Substitutions in a minibinder against a DUF2507 protein

The target was a DUF2507 domain-containing protein from Bacillales.

Target sequence: MEKIKLALNYALMLEMMKAKGFSSPTIVALLSEGNEELLESIGEGIPSWKTLVDYYHLHKDKFHKALKEGYKISFLTKGALKSLLAIMFEMKEGVDFVDTGEYLDKVKFSSDNLQSLREVISNNWSIVVLEEDSEQASVVVNIELTHKPNF

Starting binder: MSEEYEFAEEYMDEDDKDFLRQLLKQAGVNIDLSDPKNAEIIIRKLASADDEEIKKFLKDLKKNQ

Predicted complex (target, then binder):
Amino acid sequence: MEKIKLALNYALMLEMMKAKGFSSPTIVALLSEGNEELLESIGEGIPSWKTLVDYYHLHKDKFHKALKEGYKISFLTKGALKSLLAIMFEMKEGVDFVDTGEYLDKVKFSSDNLQSLREVISNNWSIVVLEEDSEQASVVVNIELTHKPNF
Amino acid sequence: MSEEYEFAEEYMDEDDKDFLRQLLKQAGVNIDLSDPKNAEIIIRKLASADDEEIKKFLKDLKKNQ
Repeated sequence: MEKIKLALNYALMLEMMKAKGFSSPTIVALLSEGNEELLESIGEGIPSWKTLVDYYHLHKDKFHKALKEGYKISFLTKGALKSLLAIMFEMKEGVDFVDTGEYLDKVKFSSDNLQSLREVISNNWSIVVLEEDSEQASVVVNIELTHKPNF
Repeated sequence: MSEEYEFAEEYMDEDDKDFLRQLLKQAGVNIDLSDPKNAEIIIRKLASADDEEIKKFLKDLKKNQ
């Protein structure tokens, strides 16, 4: 069974909630109540927390399945990919990776964090392993567009 | 010929289009994403863009209306 796919705005907002340490039942409770003031304390909505609340109410079964079984992001802009790395792993551009203009260069992950990224990252980005250090359980990768933009 | 819209067909579903419609609306851009030519142009540009480049792209689109 293929994973549920989430659009990038819902996925990023869900990952913000997870990064705050909220359990799946707590996430459901918060979205069911629709307390936008509390949600805004988590971070800036994309484009607003109301869009996630409305999405949850329209697609409860899909959202519950995504929480229970995991999800994959359907599509990521380069900007959203950078936001994903910041939200999930607290990575900062210029510190933890460099944007060459075409791809993200030499991003270092723990093996566990790379696995977490592989579970959610959209298929329009490919992870190219450059180096593995099994002793430190770390991996250095490039993250590049799956379909190179040269037309 | 179907290859003309390959990127949008492969990656976009209705939820992605809904988000893009909201993004375009917030920027004051009136583009019909039901037209596959528009969807392909926009998603290909956005795929390689960071947030500042997206803002500039949308601003330029608004000026061309």

The structures and binding outcomes here are all predictions, with no experimental measurements behind them.

1. The first round made Y11K and I54K in the starting binder, the initial baseline. Y11 had packed against target F75, N123 and N124, and I54 against target T77. The pair was expected to reduce affinity sharply. No reliable bound arrangement emerged, perhaps because flexible, charged lysines were poor replacements for two packing side chains.

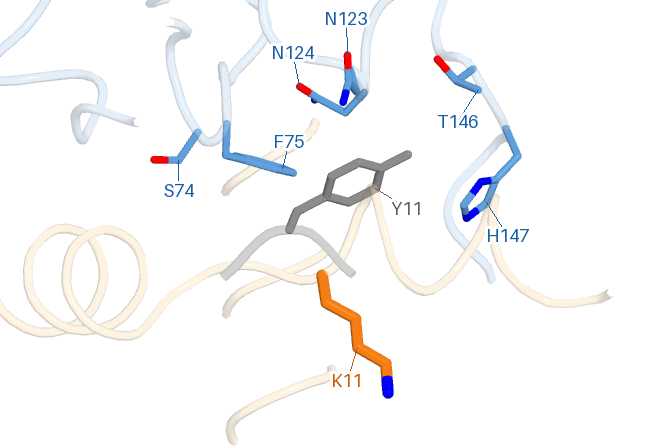
Y11K near target F75, N123 and N124, with the old side chain gray, the new one orange and target residues blue. Throughout, dashed lines are the polar contacts of just the one model drawn; the text goes by what most predictions agree on, which may be fewer bonds.

2. Y11L replaced the same tyrosine, while L46I changed a leucine that grazed target F75, T77 and K78. This variant was a poorer predicted binder. Binder I46 packed against target F75 and T77, but L11 kept only F75, suggesting that tyrosine's reach to the asparagines mattered. Elsewhere, binder Q22 gained a hydrogen bond to target Y10, while binder F19 lost some packing and D50 its salt bridge.

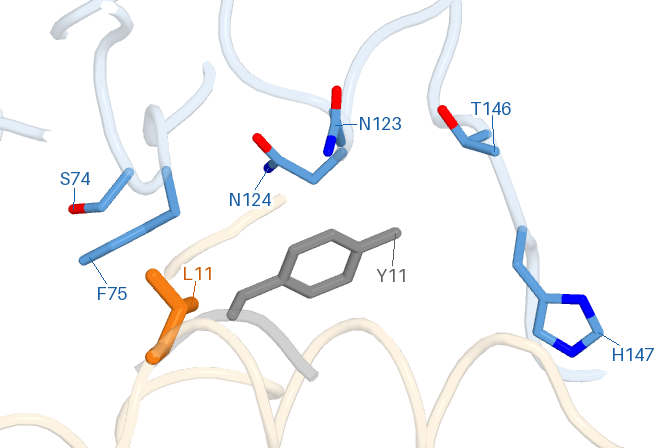
Y11L beside target F75, N123 and N124.

3. L46F enlarged that lightly touching leucine, and D50E lengthened a loop aspartate that formed a salt bridge with target K82 near target D99. The result was far inferior by the score. The binder could not be placed with confidence, so no contacts explained why keeping both hydrophobicity and charge was insufficient.

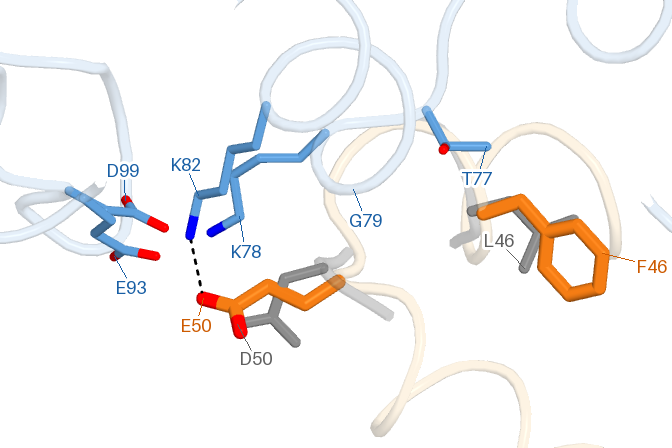
D50E and L46F with target T77, K78, K82 and D99.

4. D50K reversed the charge facing target K82. It came with A47Y in helix 3, where alanine had rested on target F75 and shared a backbone hydrogen bond with target K78. A much weaker binder was expected. The complex was uncertain, though crowding by tyrosine and repulsion between lysines were both plausible causes.

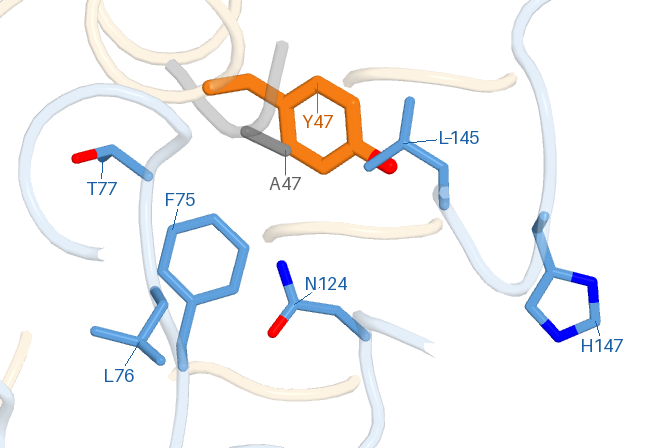
A47Y among target F75, T77 and L145.

5. Q22N and D51M altered peripheral residues: Q22 brushed target P47 and T51, and D51 skimmed target G79, A80 and S83. Together they were expected to reduce affinity greatly. No dependable binding geometry was found, and the light original contacts offered little explanation.

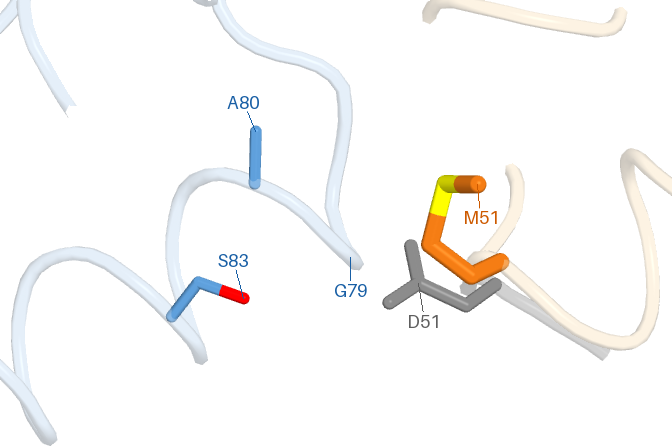
D51M, laid onto the baseline's pose, near target G79, A80 and S83.

6. F19T changed a helix 2 ring nestled against target L8, N9, I46 and P47, while A47V enlarged the alanine on target F75. The variant was a far poorer predicted binder. Its placement was unresolved. Threonine probably could not fill the ring's largely hydrophobic site, although valine's added bulk may also have contributed.

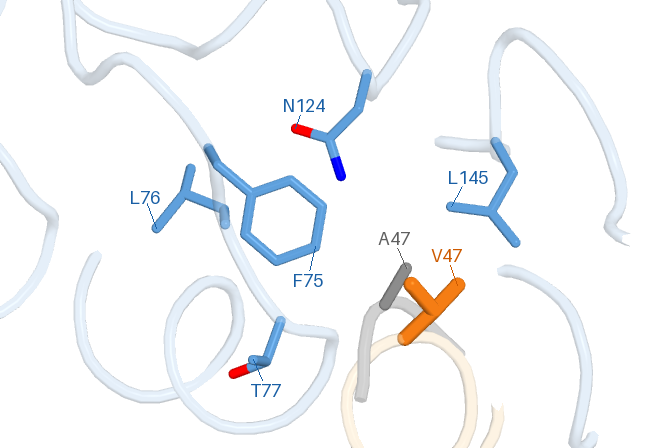
A47V beside target F75, L76 and T77.

7. Next came F7I and Q26E. In helix 1, F7 had lain against target F75 and H147, whereas Q26 only just reached target P47. By the score, the variant was inferior. E26 stayed marginal and I7 made no lasting contact, pointing to the lost aromatic ring as the likelier cause. Binder S48 gained a backbone hydrogen bond to target K78.

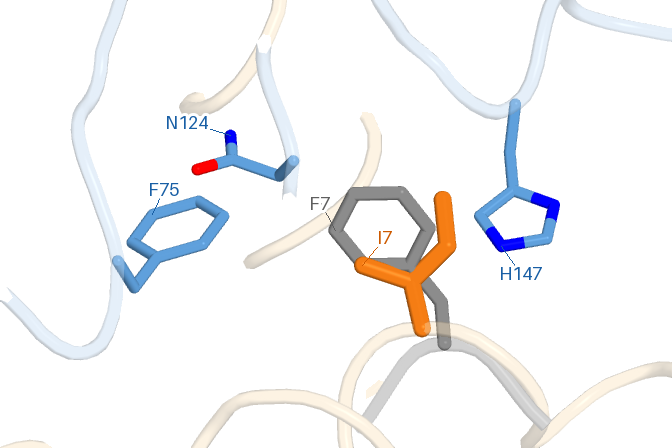
F7I with target F75, N124 and H147.

8. L46Y and A47I enlarged neighbors in helix 3, the first grazing target F75, T77 and K78 and the second seated on F75. This design was expected to be a much weaker binder. Y46 packed against target F75 and T77, and I47 against F75 and L145. However, binder D15 lost packing on target Y55, I43 left target F75, and A49 lost its backbone bond to target K78. The extra bulk may have displaced existing contacts.

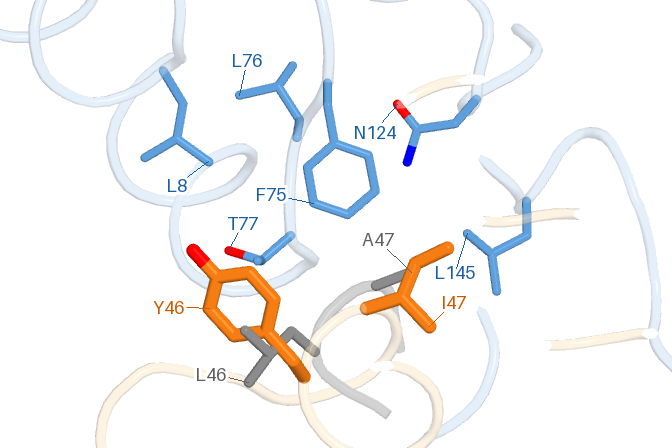
A47I and L46Y around target F75, T77 and L145.

9. I43D put an acid where isoleucine had leaned on target F75, and L46M replaced the leucine skirting the same ring. A large reduction in affinity was expected. Modelling gave no trustworthy complex, possibly reflecting the cost of removing water from a carboxylate beside a hydrophobic surface.

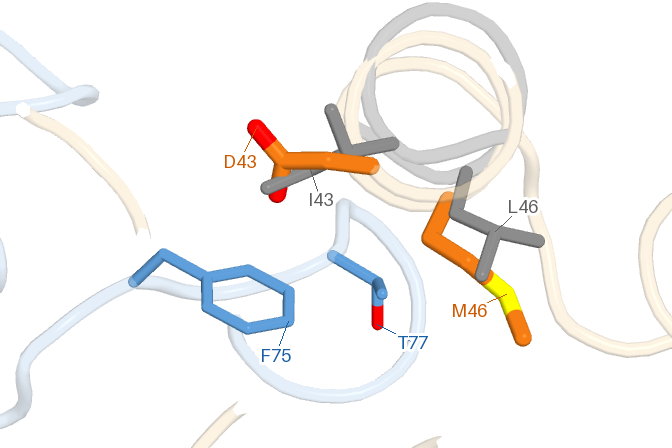
L46M and I43D near target F75 and T77.

10. F7R and I43W changed two residues that packed against target F75, with F7 also meeting target H147. The pair proved far inferior by the score. W43 still reached F75, and the bond from binder S48 to target K78 appeared again, but R7 found no stable partner. Losing the ring at position 7 probably hurt, though tryptophan's size could also have mattered.

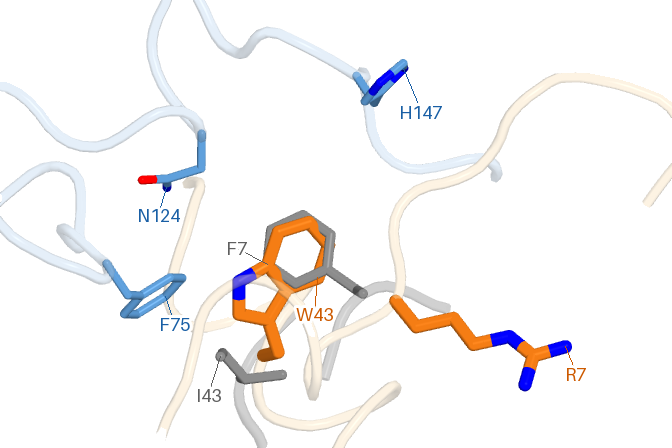
F7R and I43W beside target F75 and H147.

11. F7W enlarged the ring on target F75 and H147. D15I replaced a helix 2 aspartate that packed against and hydrogen-bonded to target Y55 and formed a salt bridge with target K62. The outcome was a much poorer predicted binder. W7 kept both partners, while I15 instead met target L6, A7 and Y10, and binder F19 lost contact with target I46. The new packing apparently could not replace aspartate's polar bonds.

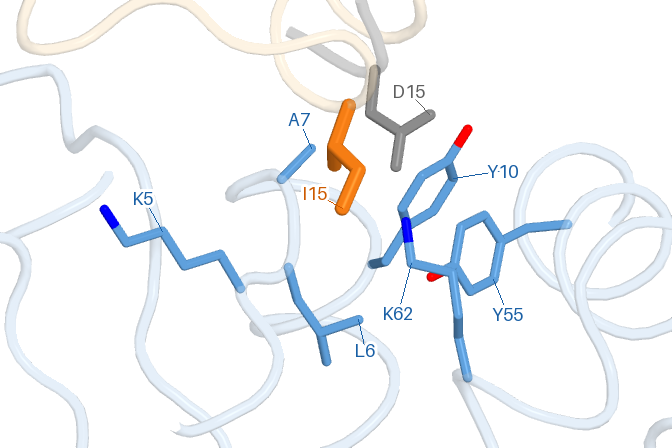
D15I among target L6, A7, Y10, Y55 and K62.

12. F7Q and F19T exchanged two rings for polar side chains, one at target F75 and H147, the other at target L8, N9, I46 and P47. They were expected to reduce affinity severely. No convincing bound position remained, consistent with removing hydrophobic support from two helices at once.

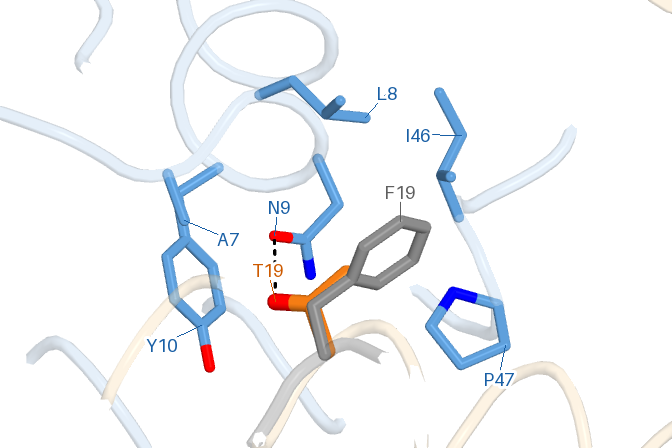
F19T near target L8, N9, I46 and P47.

13. F7Y added a hydroxyl to the ring on target F75 and H147, and S48G trimmed a loop serine that lightly touched target K78 and L145. This pair was expected to enhance affinity, and both substitutions entered the baseline. Y7 packed against target H147 and P149 and hydrogen-bonded to the H147 backbone, while binder R44 also reached P149. G48 made a backbone bond to target K78, as serine had in some poorer variants. That made tyrosine's new bond the more persuasive explanation, although glycine's flexibility may have helped.

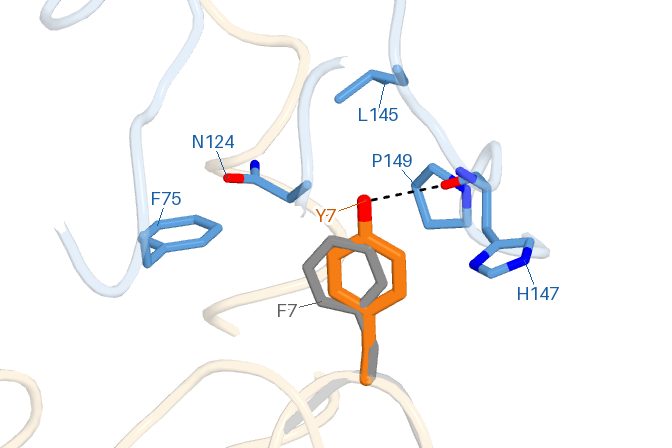
F7Y with target F75, H147 and P149.

14. D13P and A49L both fell in loops. D13 had grazed target S74, and A49 had bonded backbone to backbone with target K78 and G79. Against the new baseline, the variant was inferior by the score. L49 preserved those bonds, but P13 made no persistent contact and binder Y7 lost its hold on target H147 and P149. Proline's rigidity may have shifted helix 1.

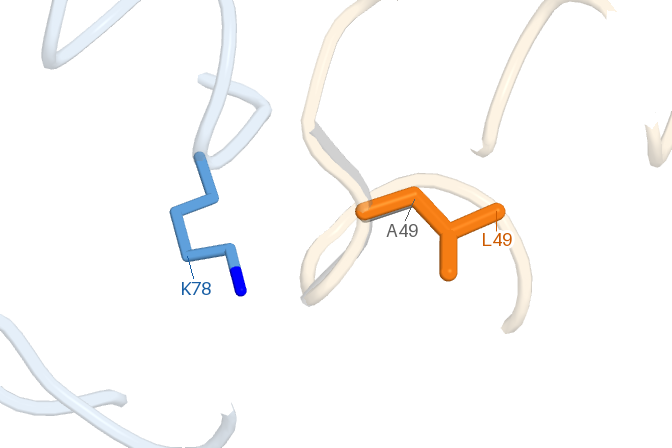
A49L beside target K78.

15. D50Y and E53Y replaced two acids, the first paired with target K82 and the second, in helix 4, scarcely touching target K78. A far weaker binder was expected. Its position on the target was uncertain, but removing negative charge near two target lysines offered a possible reason.

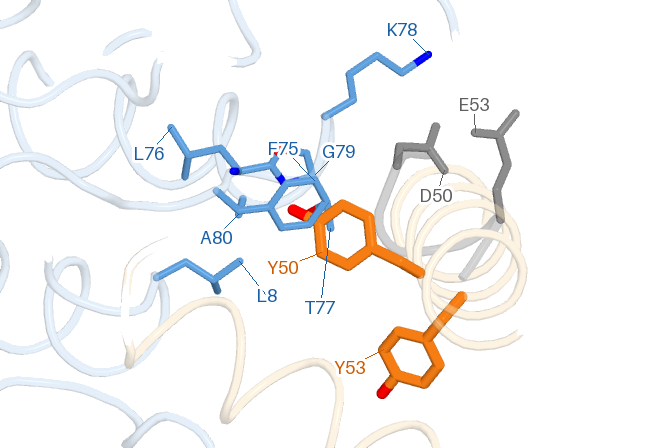
D50Y and E53Y, laid onto the baseline's pose, near target T77, K78 and G79.

16. Y7L removed the ring engaging target H147 and P149, and G48V replaced the glycine bonded to target K78. The result was a poorer predicted binder. L7 kept only packing on H147, V48 met P149 without the K78 bond, and binder L46 settled against target F75. These nonpolar contacts seemingly did not make up for the lost hydrogen bonds.

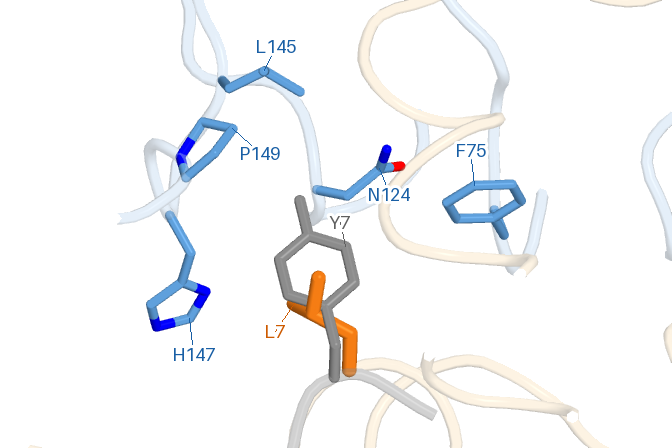
Y7L near target F75, H147 and P149.

17. G48Y put a ring on the loop position bonded to target K78, while D50S replaced the partner of target K82. By the score, this design was greatly inferior. Y48 kept the backbone bond and spread across target E102, L145, K148, P149 and F151, but S50 merely brushed target K78 and G79. The lost salt bridge, or reduced loop flexibility, may have outweighed that packing.

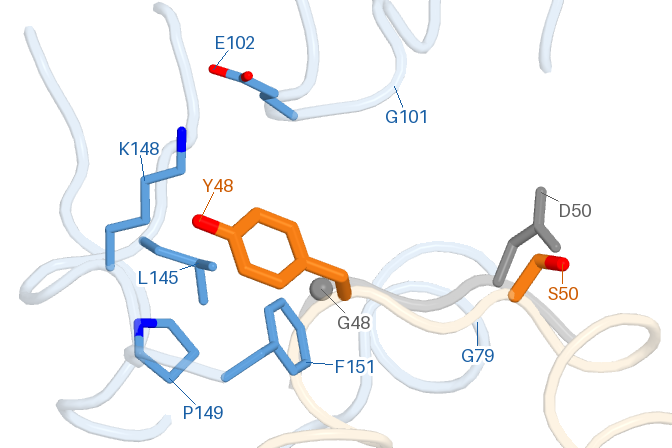
G48Y and D50S with target G79, E102, L145, P149 and F151.

18. D13I replaced the loop aspartate grazing target S74, and K45R changed a helix 3 lysine that hardly reached target F151. The variant was expected to be a stronger binder, and both substitutions were kept. I13 packed against target K5 and S74, R45 against target F151, and binder D15 gained contact with target Y10. Isoleucine's nonpolar surface and arginine's flat guanidinium group, which suits aromatic rings, could each have tightened a loose edge.

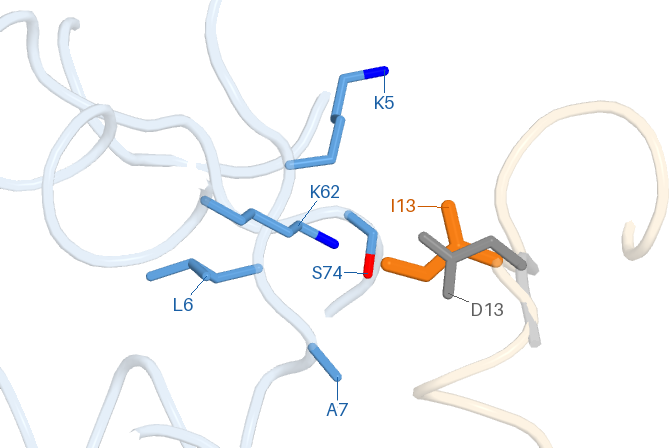
D13I beside target K5 and S74.

The best design carried F7Y, D13I, K45R and S48G. It was a far better predicted binder than the start, with a confidently modelled interface.

Final binder: MSEEYEYAEEYMIEDDKDFLRQLLKQAGVNIDLSDPKNAEIIIRRLAGADDEEIKKFLKDLKKNQ

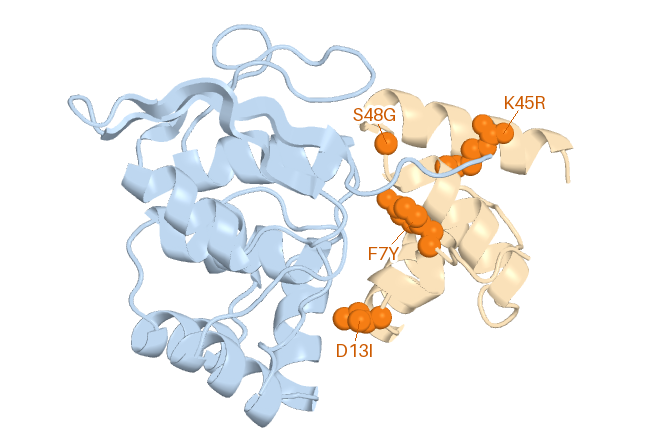
The final complex, with the target pale blue, the binder pale orange and side chains that differ from the start as orange spheres.

The predictions favored covering target F75 with binder Y11, a hydrophobic I43 and a small A47, while aromatic F19 occupied the patch around target L8 and I46. They favored aspartates at binder positions 15 and 50, facing target K62 and K82, and a compact A47–G48–A49 segment whose backbone bonded to target K78 and G79. At the edges, the preferred binder had tyrosine at 7 for packing and hydrogen bonding, isoleucine at 13 and arginine at 45.

Because substitutions came in pairs, these individual preferences remained inferences. The predictions argued against adding bulk at binder position 47, placing charges against target F75, removing the interface's aromatic rings, and trading salt bridges or hydrogen bonds for extra packing.